User: The target is ribosomal subunit interface protein from Alphaproteobacteria: MTTPLEISFHGVDKSEALEARIQEKFARLHGHFDRITHARVVVSSPNRTDARAKMFTVKVDIGMPGQPPIVINSEGDYTDVFIALRDTFNAAQRKLDATAGKITNTAKRERARRKPAPNGAA

The starting nanobody, numbered sequentially, is: QVQLQESGGGLEQAGDSLRLSCAASGLTVSKSHMGWFRQAPGKEREFVAYILGRSGDTYYTNSVKGRFTISRDNAKNTVYLQMNSLKPEDTAVYYCARDSRGPGYDDLDEDYYWGQGTQVTVSS

Computed backbone of the complex, before any changes:
Amino acid sequence: MTTPLEISFHGVDKSEALEARIQEKFARLHGHFDRITHARVVVSSPNRTDARAKMFTVKVDIGMPGQPPIVINSEGDYTDVFIALRDTFNAAQRKLDATAGKITNTAKRERARRKPAPNGAA
Amino acid sequence: QVQLQESGGGLEQAGDSLRLSCAASGLTVSKSHMGWFRQAPGKEREFVAYILGRSGDTYYTNSVKGRFTISRDNAKNTVYLQMNSLKPEDTAVYYCARDSRGPGYDDLDEDYYWGQGTQVTVSS
């Protein structure tokens, strides 16, 4: 059984690597919060033909039973779309945890303080 | 101490099938979020499949849906990747992974604990 996930790209070339990363991040999010009913992820880039570097934005829209959708937009300009994805999904997780109200943020941080990312995978 | 040992890789022809195994120790597979990833030469490691610890729900990257199946044997503490209808594009080192994030509101790192990898090569 899979929860519906819609992925859209605007001004960004579709790639298997990018889609795979989005699927992975959603799987991890759903594993943490099993009441998610659906999700939509939109990856966008400004349509500027003369720009030196592409900038990316990511929007994550999470459906929840009995409440308005949770919507997270990436903040700031990103030149690395994978970092934009990471930051936006992390913000979505924080917002989902806050709405659940079951565990204080301090207790979650204490149990979850692990720093095993030596190679900086985004 | 967590240890993940992949096996079952090899050289295959397009259209063939292959099953990878990931024997785990230092963790309980049925209580862990587990996944398979792959890395082709010159490319970044990419997600292939994921199985949730509690529910057993599965997720796949689009390029493998309908061809690959992640499963587990809780008695053997082992995760499998059944790969059917292999394509040359599936050529990669395949890694078993355990989600190492704690429960709840984690820090910003999204790390895994990784196995050593097993090579899968698919000829046309």
């Amino acid at each position: 059984m899979t929860t519906p996930l819609e992925i859209s790209f605007h001004g960004v070339d579709k790639s298997e690597a990018l889609e795979a990363r989005i699927q992975e991040k959603f799987a991890r999010l759903h594993g943490h919060f099993d009441r998610i009913t659906h999700a939509r992820v939109v990856v966008s880039s400004p349509n500027r033909t003369d720009a030196r570097a592409k900038m990316f934005t990511v929007k994550v829209d999470i459906g929840m039973p009995g409440q308005p959708p949770i919507v997270i937009n990436s903040e700031g300009d990103y030149t690395d779309v994978f970092i934009a994805l990471r930051d936006t999904f992390n913000a979505a997780q924080r917002k989902l945890d806050a709405t659940a109200g079951k565990i204080t943020n301090t207790a979650k941080r204490e149990r979850a303080r692990r720093k095993p990312a030596p190679n900086g995978a985004a | 101490q967590v240890q993940l040992q992949e096996s079952g890789g090899g050289l295959e022809q397009a259209g063939d099938s292959l099953r990878l195994s990931c024997a785990a120790s230092g963790l309980t597979v049925s209580k862990s979020h587990m996944g398979w990833f792959r890395q082709a030469p010159g490319k970044e490691r990419e997600f292939v499949a994921y199985i949730l610890g509690r529910s057993g729900d599965t997720y796949y990257t689009n390029s493998v849906k309908g061809r690959f199946t992640i499963s587990r044997d809780n008695a053997k503490n082992t995760v499998y990747l059944q790969m059917n209808s292999l394509k040359p594009e599936d050529t990669a080192v395949y890694y078993c992974a355990r989600d190492s994030r704690g429960p709840g509101y984690d820090d910003l790192d999204e790390d895994y604990y990784w196995g050593q990898g097993t090579q899968v090569t698919v000829s046309s």

Reply: All structures and binding outcomes here are computed predictions, not measurements.

User: The first trial is Y50D+G104L. Binder Y50 in CDR2 rests against target A27 and R28, while G104 in CDR3 grazes target D97 and K108. What happens?

Reply: It ranks worse than the start, with no reliable pose. A short, charged aspartate probably cannot replace the ring's packing, though the leucine may contribute.

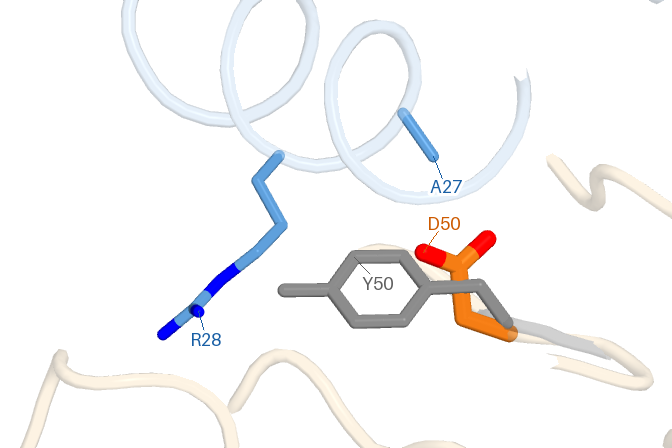
Y50D beside target A27 and R28, with the old side chain gray, the new one orange and target residues blue. In every panel, a dashed line is a polar contact in that particular model; only those that persist from model to model count as bonds in the text.

User: What about D99S+R101F in CDR3? D99 forms a salt bridge with target R28; R101 lies against that same arginine and hydrogen-bonds to target Q93.

Reply: Computed binding goes down, and the binder's placement is uncertain. Losing the salt bridge may outweigh any relief from separating two positive charges.

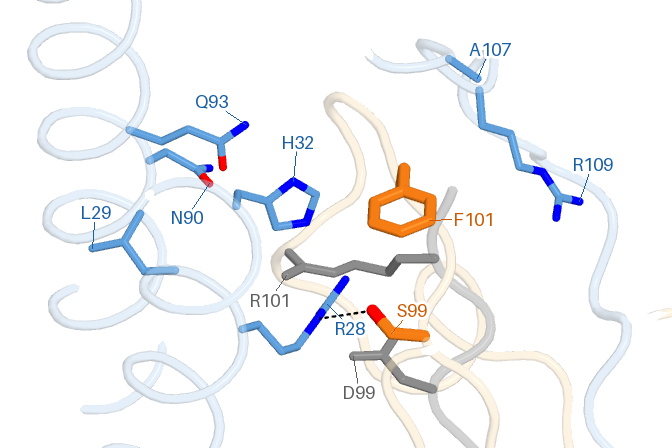
D99S+R101F with target R28, H32 and Q93.

User: And Y50E+S100R? Y50 covers target A27 and R28; S100 in CDR3 brushes target R28 and R114.

Reply: The calculation disfavors it and finds no dependable pose. Even beside an arginine, an acid seems a poor replacement for the ring, and S100R may add repulsion.

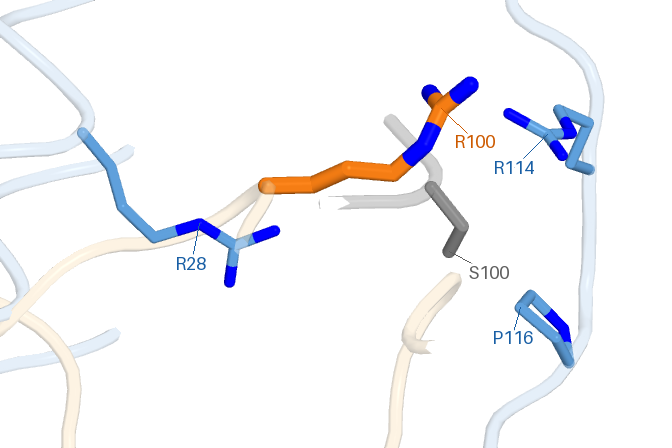
S100R with target R28, R114 and P116.

User: Next is Y59H+G104R. Y59 in CDR2 contacts target F26, A27 and H30, hydrogen-bonding to H30. G104 skims target D97 and K108.

Reply: This ranks far better and becomes the baseline. H59 keeps the tyrosine's contacts, while R104 just reaches target Q93. The pose shifts: binder D57 meets target H30, and R101 loses its bond to target Q93. The smaller ring may permit a better fit, but neither substitution is tested alone.

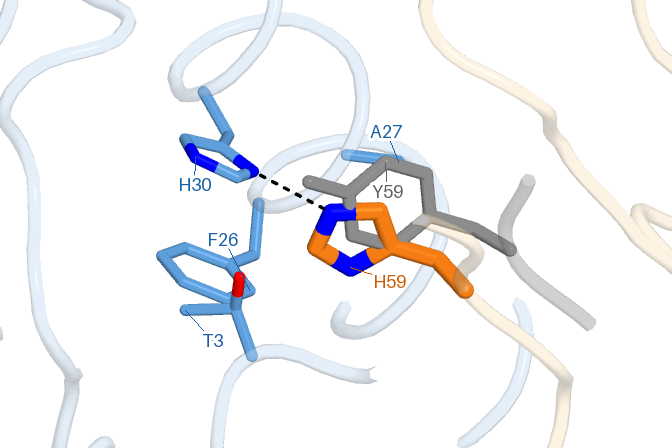
Y59H with target F26, A27 and H30.

User: How does D99N+D106W fare? D99 pairs with target R28, while D106, also in CDR3, has no steady partner.

Reply: It ranks worse than the baseline. N99 hardly reaches target R28, and W106 settles against target A107. That packing apparently cannot repay the lost charge pair.

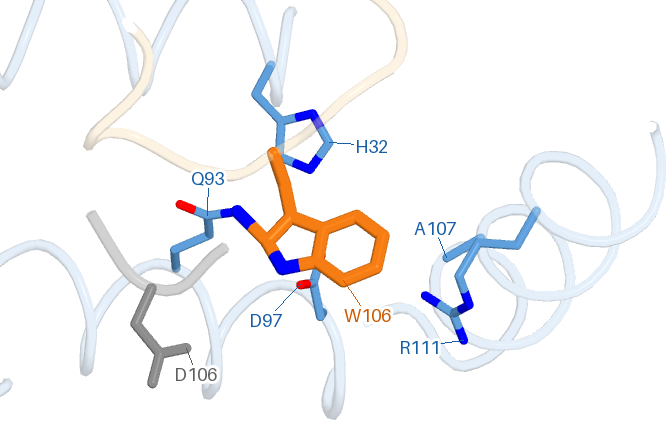
D106W with target H32, Q93 and A107.

User: What of R54N+H59Y in CDR2? R54 makes a salt bridge with target D34; H59 sits against target F26, A27 and H30.

Reply: Computed binding drops sharply. N54 loses the bridge, while Y59 keeps the histidine's contacts. In the shifted pose, binder N62 bonds to target E19, but binder D57 leaves target H30. This fits a preference for histidine at 59, although the missing bridge could also matter.

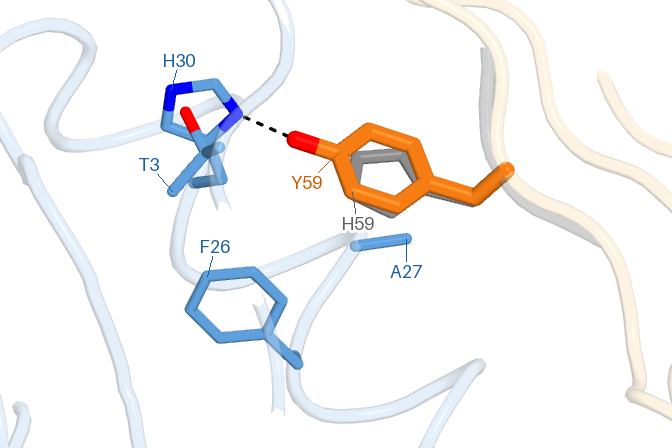
H59Y with target F26, A27 and H30.

User: H59I+D99Y changes the binder's hydrogen-bond partner for target H30 and its salt-bridge partner for target R28. What follows?

Reply: The pair is strongly disfavored by the calculation, with no trustworthy pose. Isoleucine's side chain cannot hydrogen-bond and tyrosine is uncharged, so both interactions are probably lost.

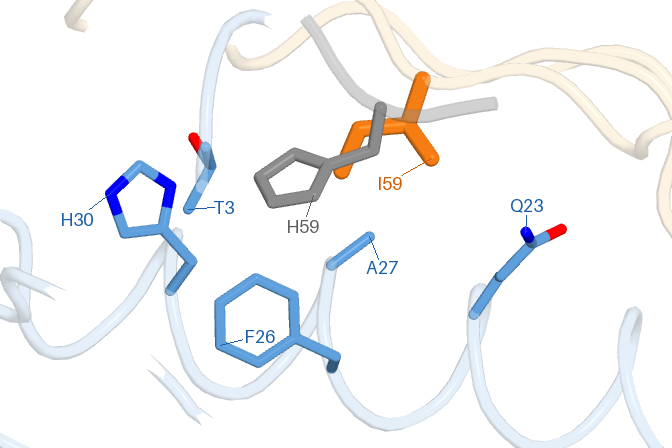
H59I with target F26, A27 and H30.

User: And Y50Q+D106Q? Y50 lies over target A27 and R28; D106 makes no lasting contact.

Reply: It ranks far worse, and its pose is unresolved. A neutral replacement also faring poorly suggests that position 50 needs its aromatic surface.

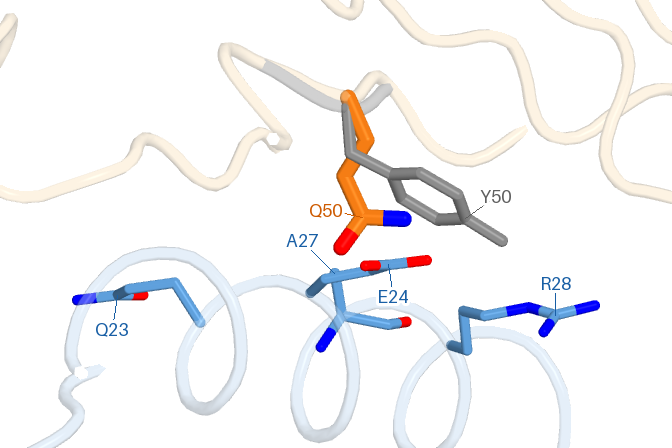
Y50Q with target E24, A27 and R28.

User: Consider H33Y+G56Q. H33 in CDR1 touches target G31 and hydrogen-bonds to its backbone; G56 in CDR2 has no regular partner.

Reply: This is predicted to destabilize the complex greatly. No reliable pose shows why, but tyrosine may be too long to preserve that backbone bond.

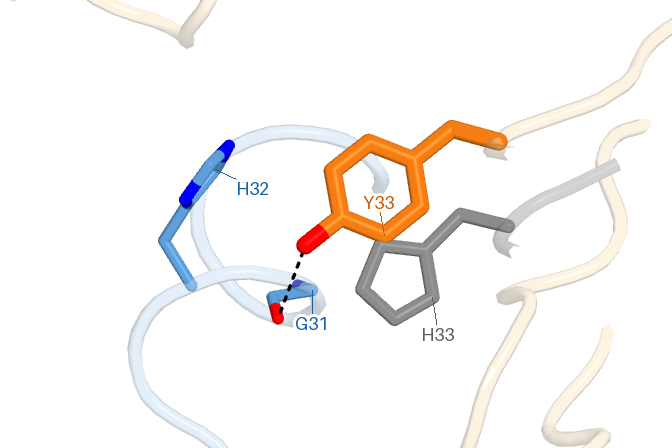
H33Y with target G31 and H32.

User: What does L52Y+R101Y do? L52 in CDR2 nestles against target H30 and G31, and R101 now hydrogen-bonds to target H32.

Reply: Computed binding falls steeply, leaving the placement unclear. A bulky ring at 52 might crowd the target helix, though either substitution could be responsible.

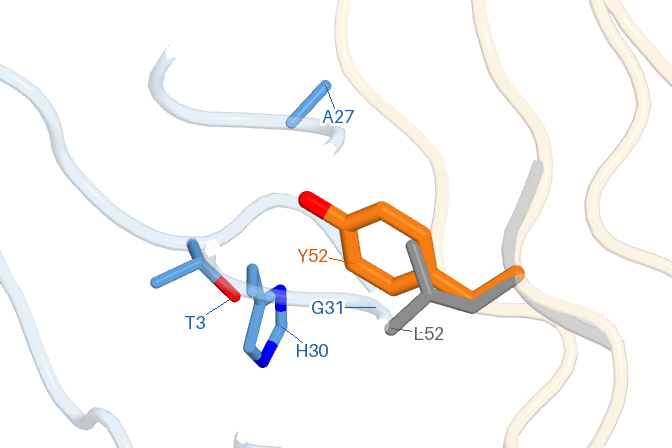
L52Y with target H30 and G31.

User: How about R101E+R104L? R101 bonds to target H32, and R104 grazes target Q93.

Reply: It ranks about the same, so the baseline stays. E101 only brushes target R28 and H32, while L104 lies against both and target Q93, making a backbone hydrogen bond with the latter. Target R28 gains a backbone bond with binder D111 but loses its bond to binder Y112. Gains and losses may cancel; neither binder arginine appears essential.

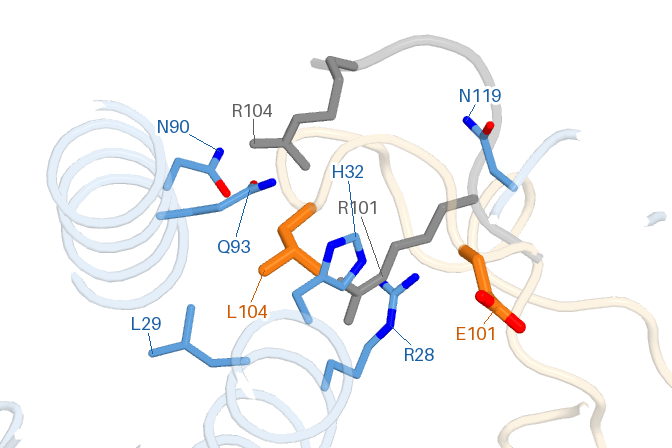
R101E+R104L with target R28, H32 and Q93.

User: And H59E+Y112H? H59 contacts target F26, A27 and H30; Y112 in CDR3 hydrogen-bonds to target E24 and R28 and leans on R28.

Reply: The calculation heavily disfavors it and yields no convincing pose. Glutamate lacks the ring at 59, and histidine may be too short to make both bonds at 112.

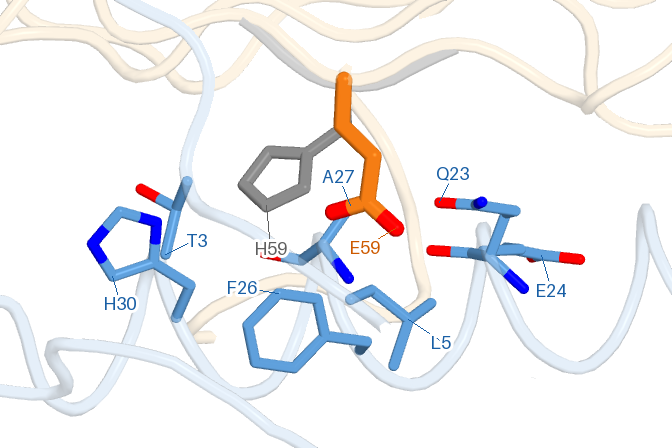
H59E with target F26, A27 and H30.

User: R101L+Y112F alters the binder residues bonding to target H32 and to target E24 and R28, respectively. How does it compare?

Reply: It ranks far worse. L101 has no stable contact; F112 still rests on target R28 but loses both hydrogen bonds. Since R101 was replaceable in the R101E+R104L trial, the missing hydroxyl is the likelier cause.

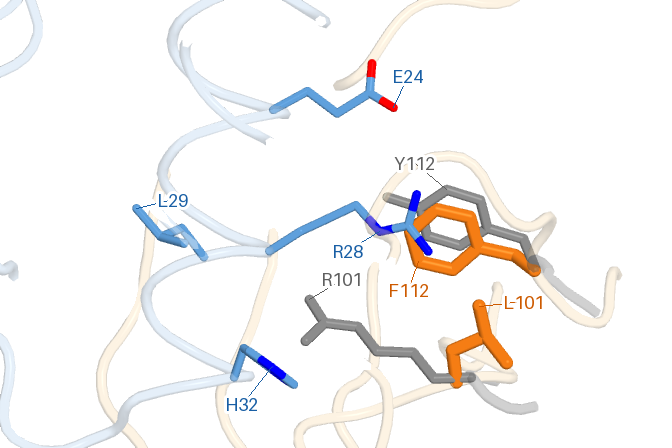
R101L+Y112F with target E24, R28 and H32.

User: What about P103R+D106F? Neither original CDR3 residue touches the target consistently.

Reply: Computed binding goes up, making this the baseline. R103 finds no steady partner, and F106 only skims target Q93. These contacts do not explain the gain; a change in loop shape is possible.

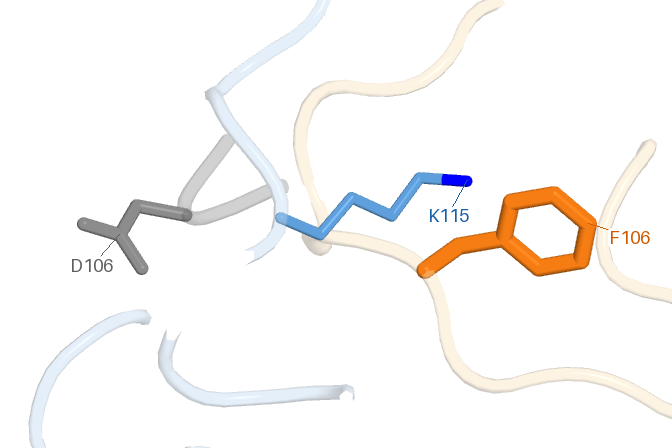
D106F with target K115.

User: Then Y50N+R54W? Y50 sits on target A27 and R28, and R54 pairs with target D34.

Reply: A large destabilization is predicted, without a dependable pose. The pair presumably sacrifices both aromatic packing and a salt bridge.

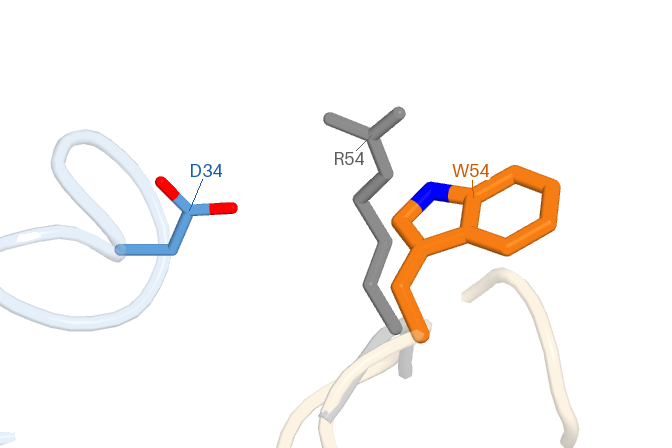
R54W with target D34.

User: How does G102R+Y105F in CDR3 fare? G102 lacks a steady contact, while Y105 now rests against target H32 and D97.

Reply: It is favored by the calculation and becomes the baseline. R102 and F106 meet target H32, while F105 loses steady contact. Binder F47 gains target A27, binder H59 gains target T3, and R101 leaves target R28. Added packing and less charge repulsion may help, though the two substitutions' effects cannot be separated.

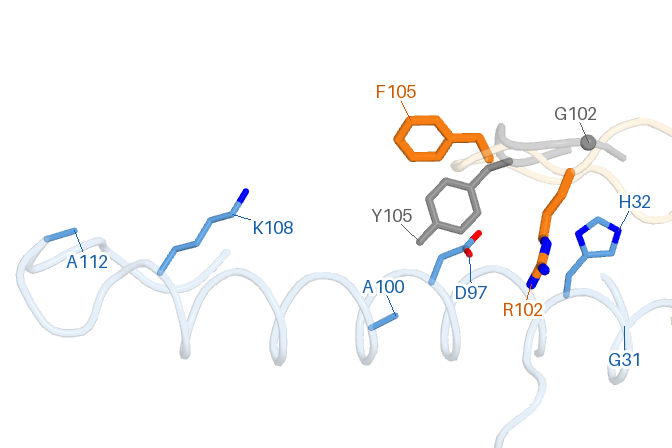
G102R+Y105F with target G31, H32 and D97.

User: And L52V+Y112R? L52 touches target H30 and G31; Y112 lies against target E24 and R28, bonding to both.

Reply: It ranks far worse. V52 keeps its contacts, and R112 forms a salt bridge with target E24 but sits near positive target R28. The pose shifts, and binder E46, H59 and Y60 lose contacts with target A20, T3 and Q23, respectively. Repulsion and the missing ring plausibly outweigh the new bridge.

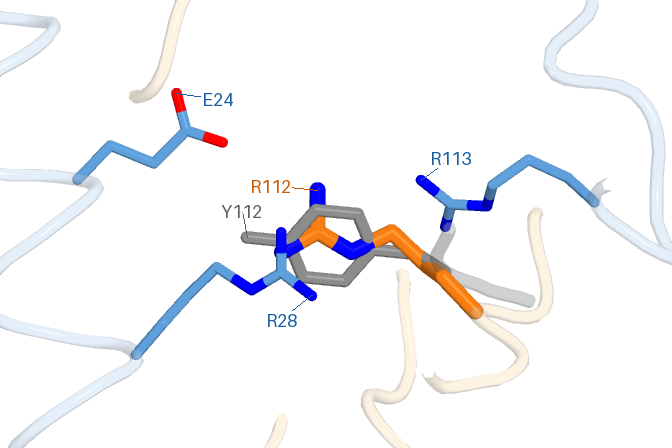
Y112R with target E24 and R28.

User: Which design is best overall, and what does this target want?

Reply: The best carries Y59H+G102R+P103R+G104R+Y105F+D106F and ranks far better than the start, with a confidently modeled interface: QVQLQESGGGLEQAGDSLRLSCAASGLTVSKSHMGWFRQAPGKEREFVAYILGRSGDTHYTNSVKGRFTISRDNAKNTVYLQMNSLKPEDTAVYYCARDSRRRRFFDLDEDYYWGQGTQVTVSS

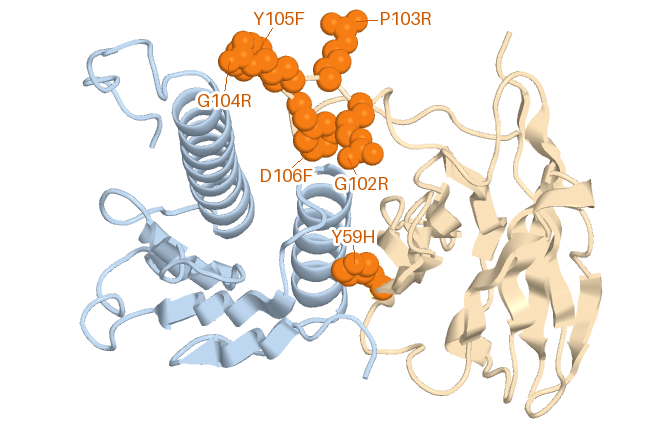
The final complex, with the target pale blue, the binder pale orange and side chains differing from the start as orange spheres.

The predictions favor surrounding target R28 with an acid at binder position 99, an aromatic ring at 50, and a tyrosine at 112 whose hydroxyl can also reach target E24. Around target H30 and G31, they favor binder histidines at 33 and 59 and a modest aliphatic side chain at 52.

In the model, framework F37 and F47 cover the helix around target E24. In CDR3, F106 and L108 add hydrophobic packing against target R28 and Q93, and D109 pairs with target K25. Binder positions 101 to 106 appear the most adaptable.

Because substitutions come in pairs, these preferences remain inferences. The predictions argue against smaller polar residues at 50, neutralizing 99, bulkier rings at 33 or 52, and removing the hydroxyl or adding positive charge at 112.